# Changing a nanobody against a glycoside hydrolase family 65 C-terminal domain

The target, from a Bacillota glycoside hydrolase family 65 C-terminal domain-containing protein: MYRVGLEDILGFRVEKDKLFINPCIPKDWEGYSIRYTYGNAIYNIEVKNPDKVNKGVRKIIADGVVVKEGHINLVGDGVEHFVAVEM

The starting nanobody (VHH): EVQLVESGGGLVQPGGSLRLSCAASGVTSSNNFMGWFRQAPGKGREFVATHLIGEVYTRTNYADSVKGRFTISRDNAGNSVYLQMNSLRAEDTAVYYCLFREYDGDSYGSGPPYWGQGTQVTVSS

Computed backbone of the complex, before any changes:
């Protein structure tokens, strides 16, 4: 048995109302983007890899706020949200 | 507890202008969304505009149907939001609701949205 999918490569995991982002990508990728719908809200997630690393997160900025917890709480508030992840 | 007071609605002719105001009290964080949704009779509540103040940046967003006609702004203290509505059309007729949300990095997204009671905008000849 083996695990394959978005969680293992892009590190994108949603558990109930929590979003966890732990990227694991090829070093030469500049990043990636995900447009995720949660209820009537939209989360635009942009991951950037300026230091050309395989994994790790230096900083997550959600709607202009530096996220200090290991996850983002998702809310179906009808708003378009912007999440920037720096590897 | 956050409380919101909306004002500025009214009756206006097509092509006219109105300015809506929403004042928030009980605000505890300088990082927040304020914005406007609207609901026409028999329709769902629809996004109009938001103004985000974050620690790293600010951002405004507009619904496509209002871009170029509506402008969202804040007072200097950041506790009031305004919606300048120009070139009003009949389809802009709705109850306009103020939205407020506070954020910080410790529990991003855990707090509830706060909604005002609504102010009626009617565009009619």
């Amino acid at each position: 048995m083996y695990r394959v999918g978005l969680e293992d490569i892009l590190g994108f995991r949603v558990e109930k109302d929590k979003l966890f982002i732990n990227p694991c990508i090829p070093k030469d990728w500049e990043g990636y983007s995900i447009r995720y719908t949660y209820g009537n809200a939209i989360y635009n997630i942009e991951v950037k890899n300026p230091d050309k690393v395989n994994k790790g997160v230096r900083k997550i900025i959600a709607d202009g706020v530096v996220v200090k917890e290991g996850h983002i709480n998702l809310v179906g508030d009808g708003v378009e949200h912007f999440v920037a992840v720096e590897m | 507890e956050v409380q919101l007071v909306e004002s500025g609605g009214g009756l206006v002719q097509p092509g006219g202008s109105l300015r809506l105001s929403c004042a928030a009290s009980g605000v505890t964080s300088s990082n927040n969304f304020m914005g406007w949704f609207r609901q026409a009779p028999g329709k769902g509540r629809e996004f109009v505009a938001t103004h985000l103040i974050g620690e790293v940046y600010t951002r405004t967003n507009y619904a496509d149907s209002v871009k170029g006609r509506f402008t969202i702004s804040r007072d200097n203290a950041g506790n009031s939001v305004y919606l300048q509505m120009n070139s009003l059309r009949a389809e802009d007729t709705a109850v306009y609701y103020c939205l407020f949300r506070e954020y910080d990095g410790d529990s991003y997204g855990s707090g509830p949205p706060y909604w005002g009671q609504g102010t009626q905008v009617t565009v009619s000849s």

The site spans target strand residues Y43, I61, A62 and V79 to F82, and loop residues from D63 to G78. The binder's CDR2 lies along the target's D63 to V66, CDR3 reaches across V67 to D77, and CDR1 and the framework cover V79. Numbering is sequential along each chain and follows no antibody scheme.

All structures and effects here are a model's predictions, plausible but untested by experiment. Each round changes the parent, the best design so far.

## Round 1: F33->Y + Y57->H

F33->Y + Y57->H renders the binder less potent in the prediction. In the parent, F33 rests against target D63, V79 and H81, while Y57 covers D63 and G64 and hydrogen-bonds to the G64 backbone. The variant has no reliable placement. A buried hydroxyl at 33 or a shorter ring at 57 could be responsible.

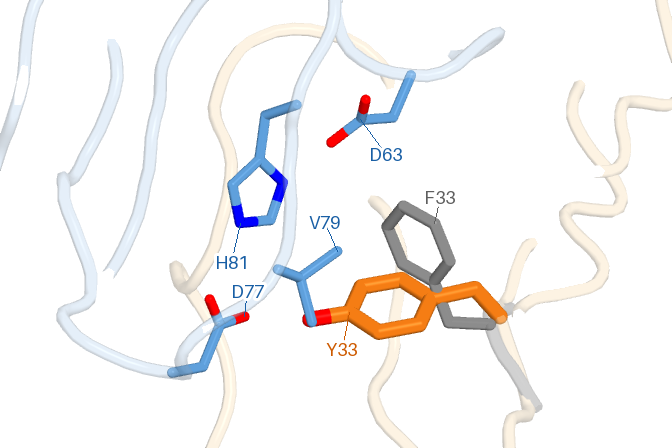
F33->Y near target D63, V79 and H81, with the old side chain gray, the new one orange and target residues blue. These views use one predicted model apiece and draw its polar contacts as dashes; the text follows the consensus of the predictions, so the two can differ.

## Round 2: E55->L + Y108->H

If we introduce E55->L + Y108->H, we see looser predicted binding. Binder E55 hydrogen-bonds to the backbone of target G64 and V66. Y108 lies among target A62, D63, V67 and I72, bonding to D63 and N73. The model cannot dock the variant convincingly, perhaps because leucine has no polar tip and histidine offers less nonpolar surface.

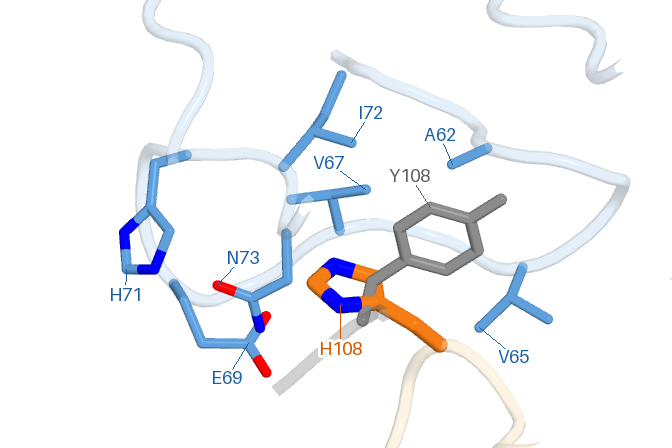
Y108->H with target A62, V67, I72 and N73.

## Round 3: R101->G + S110->G

According to the prediction, R101->G + S110->G binds worse than the parent. Binder R101 leans on target V75 and forms a salt bridge with D77, whereas S110 only grazes N73. No dependable pose emerges. Losing arginine is the likelier cause, though the glycines may also loosen CDR3.

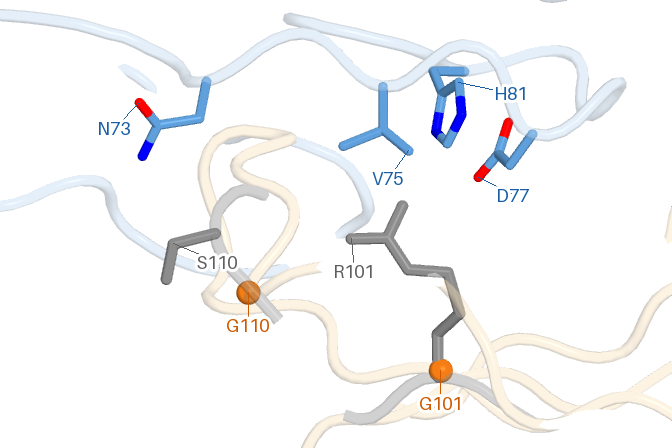
R101->G + S110->G beside target N73, V75 and D77.

## Round 4: Y103->I + Y108->W

Set against the parent, Y103->I + Y108->W is superior in modelled binding. Binder Y103 merely brushes target D63, V65, D77 and H81, but isoleucine settles against V65. W108 keeps the backbone-mediated bonds to target N73, reaches Y43 and H81, and trades the hydrogen bond to D63 for one to the A62 backbone, while V67 drops out of contact.

The larger indole seems to fill this hollow better, though the two changes cannot be separated. Both are carried forward.

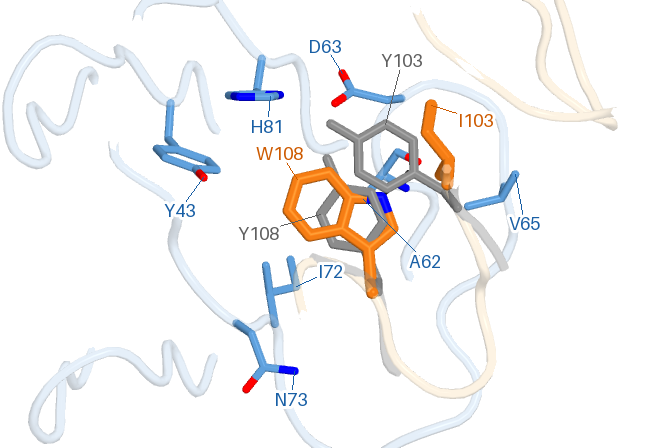
Y103->I + Y108->W among target Y43, A62, V65, N73 and H81.

## Round 5: V56->S + I103->K

For V56->S + I103->K, predicted binding moves sharply downward. Binder V56 sits against target I61 and pairs backbones with G64, and I103 contacts V65. The variant's position is uncertain. Both changes put polar groups against aliphatic surface, which probably costs hydrophobic burial.

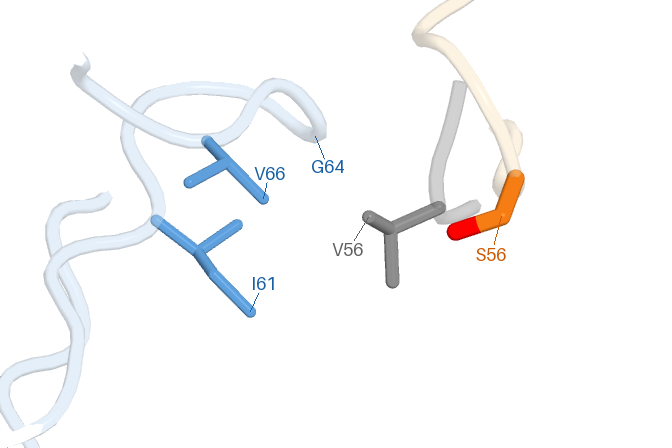
V56->S near target I61, G64 and V66.

## Round 6: R101->G + S107->N

R101->G + S107->N makes the binder far less potent in the model. The arginine's contacts with target V75 and D77 are again removed, while binder S107 only skims E69 and N73. There is no credible pose. Two weakened variants now share R101->G, which casts suspicion on it without isolating it.

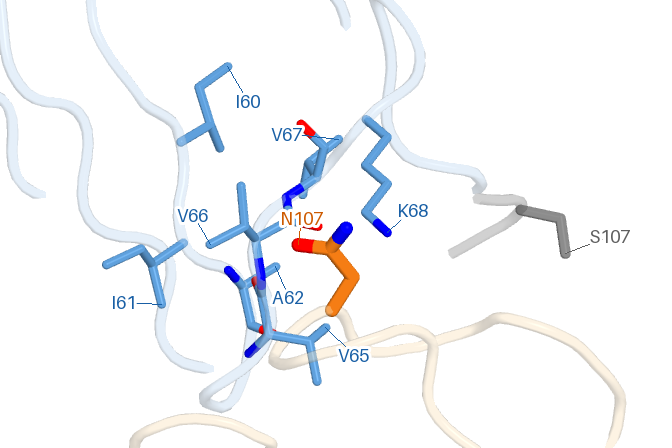
S107->N with the target stretch from I60 to K68, including V65 and V67.

## Round 7: R59->S

With R59->S, we see much looser predicted binding. Binder R59 lies against target F82, and with serine the model finds no trustworthy arrangement. This change stands alone, so the loss belongs to position 59. Arginine's long chain and flat guanidinium suit an aromatic ring, which serine is probably too short to reach.

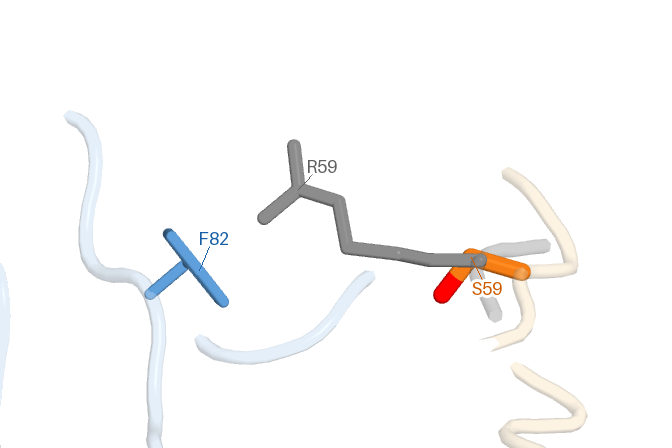
R59->S beside target F82.

## Round 8: G105->M + G109->W

The prediction has G105->M + G109->W binding far worse than the parent. Binder G105 makes a backbone hydrogen bond with target K68, and G109 sits just within reach of N73 and V75. The variant cannot be placed with confidence. Bulky side chains may crowd the interface or forbid turns that glycine allows.

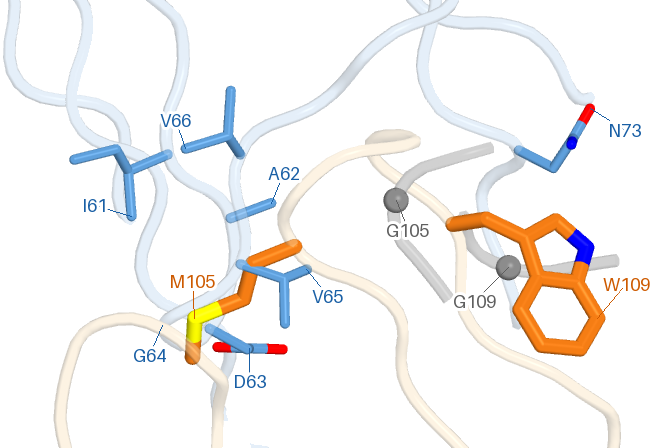
G105->M + G109->W with target A62, V65, V66 and N73.

## Round 9: L52->I

Compared with the parent, L52->I has superior computed binding. Either side chain contacts target D63, and the binder's F33 loses its own contact with D63. The contacts do not explain the gain, although a beta-branched residue might steady CDR2. I52 joins the parent.

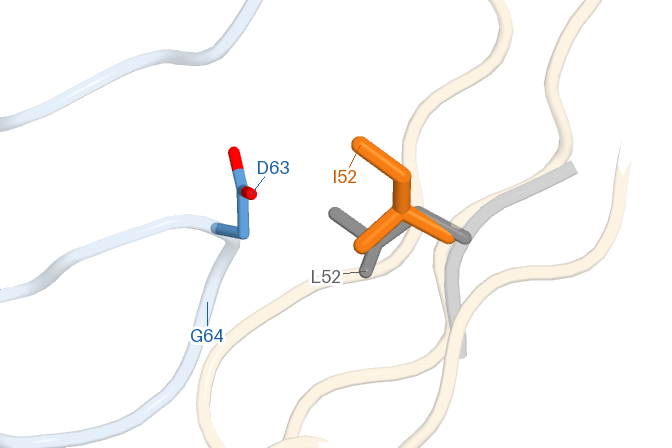
L52->I next to target D63 and G64.

## Round 10: Y57->Q + R59->W

Y57->Q + R59->W sends predicted binding steeply downward. It replaces the ring covering target D63 and G64 along with the arginine on F82, and no settled pose results. Tryptophan might seem a natural partner for phenylalanine, but here it either fits poorly or cannot offset the loss of tyrosine.

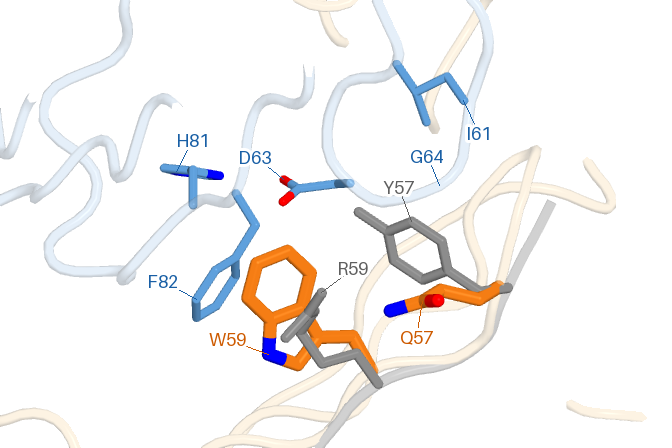
Y57->Q + R59->W facing target D63, G64 and F82.

## Round 11: R101->A + D106->S

R101->A + D106->S leaves the binder much less potent, as modelled. In this parent, R101 contacts target V75 without the salt bridge, and D106 is at the fringe of K68 and E69. The variant has no convincing pose. Shortening R101 again accompanies a loss, so its reach may matter as well as its charge.

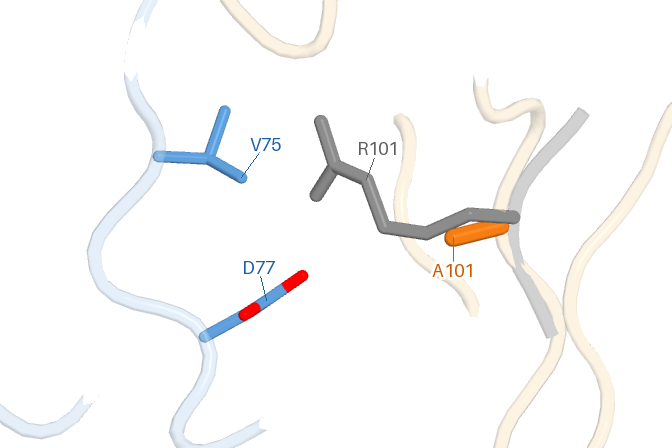
R101->A near target V75 and D77.

## Round 12: G105->S

If we introduce G105->S, the expected binding is looser. Serine keeps the backbone hydrogen bond with target K68 and adds side-chain contact with it, so the contacts do not account for the drop. The binder's loop may need a conformation that favors glycine, which would also fit round 8.

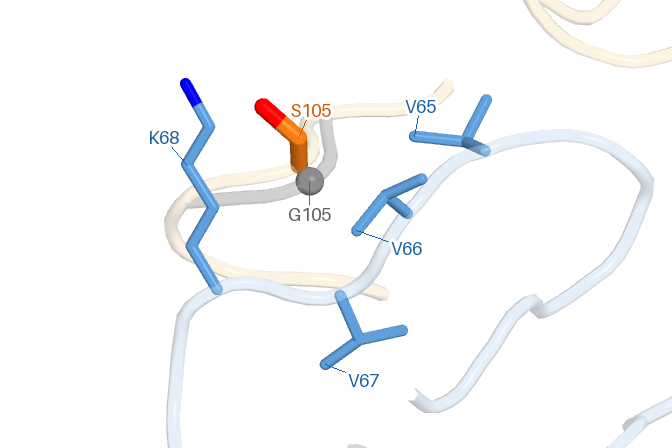
G105->S alongside target V67 and K68.

## Round 13: I52->D + Y57->T

According to the model, I52->D + Y57->T binds far worse than the parent. Both original side chains contact target D63, and the variant yields no reliable complex. Aspartate would bring like charges together, while threonine would remove the aromatic cover over target G64. Either could do the damage.

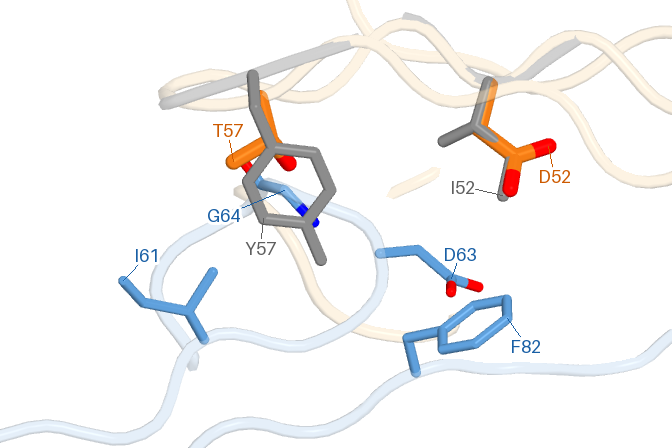
I52->D + Y57->T opposite target D63 and G64.

## Round 14: I52->K

Set against the parent, I52->K is greatly inferior in predicted binding. Lysine might be expected to pair with target D63, yet the variant finds no well-defined pose. Taken with rounds 9 and 13, this suggests that binder position 52 needs compact hydrophobic bulk, even beside an acid.

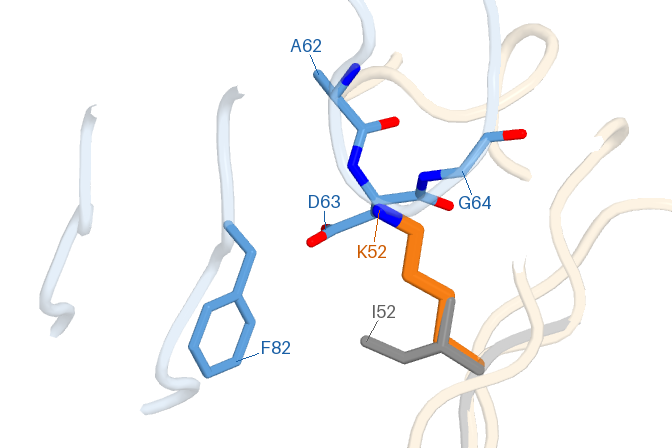
I52->K with target A62, D63 and G64.

## Round 15: L99->F

For L99->F, predicted binding stays about level. Binder L99 scarcely reaches target V79, whereas phenylalanine lies against both V79 and D77. The added contact brings no clear benefit, and the parent keeps leucine.

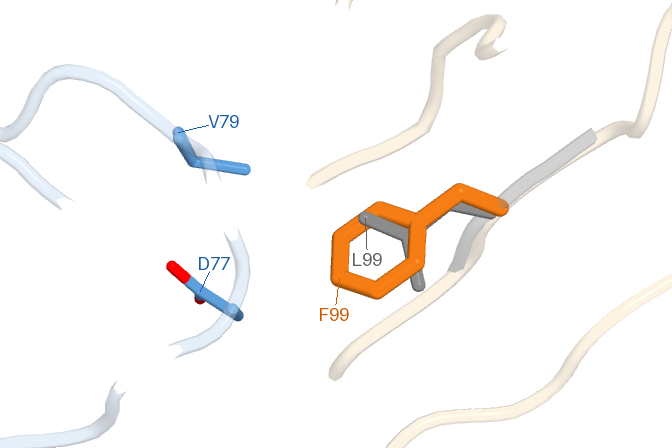
L99->F beside target D77 and V79.

## Round 16: F33->L + D106->N

F33->L + D106->N renders the binder more potent in the prediction. L33 keeps the contact with target V79 and gives up H81, and binder R101 now rests against target D77. N106, like the aspartate, only brushes target K68 and E69.

The smaller leucine may make room for R101, and asparagine may ease repulsion from E69, but neither change is tested alone. Both are kept.

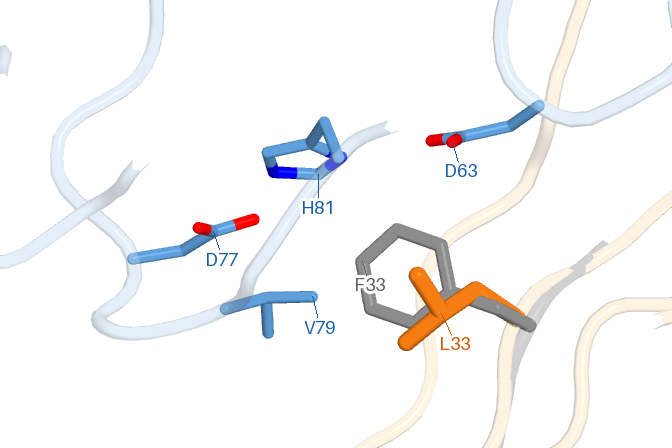
F33->L among target D77, V79 and H81.

## Round 17: D104->I + W108->L

With D104->I + W108->L, we see much looser modelled binding. Binder D104 grazes target V65, while I104 makes no consistent contact. L108 still touches target Y43, A62, D63 and H81 and adds V83, but loses the parent's contacts with V67 and I72 and the hydrogen bonds to A62 and N73.

Elsewhere, binder G105 lets go of target K68 and R101 leaves V75, while N106 bonds to target H71 and Y57 meets I61. CDR3 appears to shift, plausibly because leucine cannot anchor it as the indole does, although I104 may contribute.

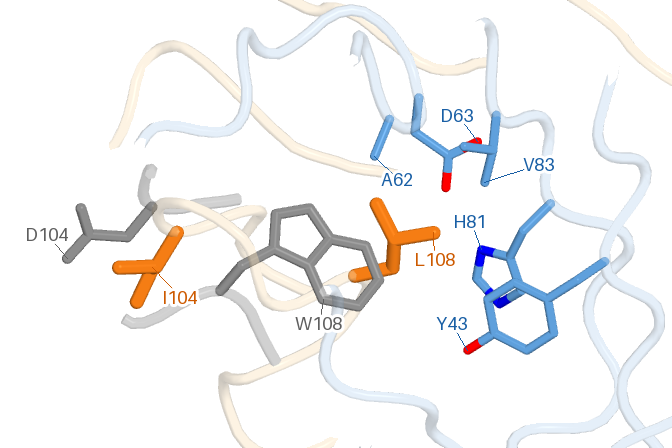
D104->I + W108->L with target Y43, A62, H81 and V83.

## What this target wants from a binder

The best design comes from round 16 and carries F33->L + L52->I + Y103->I + D106->N + Y108->W. It is predicted to bind far better than the start, with moderate confidence in the interface.

Its sequence: EVQLVESGGGLVQPGGSLRLSCAASGVTSSNNLMGWFRQAPGKGREFVATHIIGEVYTRTNYADSVKGRFTISRDNAGNSVYLQMNSLRAEDTAVYYCLFREIDGNSWGSGPPYWGQGTQVTVSS

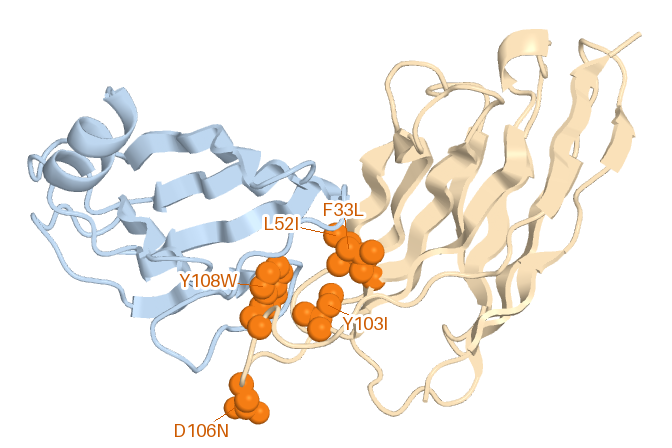
The whole final complex, with the target pale blue, the binder pale orange and side chains that differ from the start as orange spheres.

The predictions favor a large aromatic at binder position 108, where tryptophan fills the hollow lined by target Y43, A62, I72 and H81 and bonds to the A62 backbone. Around it they favor aliphatic side chains: L33 on target V79, I52 on D63, V56 on I61 and I103 on V65. Backbone hydrogen bonds tie binder E55 and V56 to target G64, G105 to K68, and W108 to N73.

The model also favors keeping binder Y57 over target D63 and G64, R59 against F82, and R101 reaching V75 and D77. Single changes support only I52, R59 and G105, so the other preferences are less certain.

The predictions argue against charge at binder position 52, shortened arginines, polar groups on the aliphatic patches and a side chain at 105. Extra contact alone, as at 99 and 105, does not improve computed binding.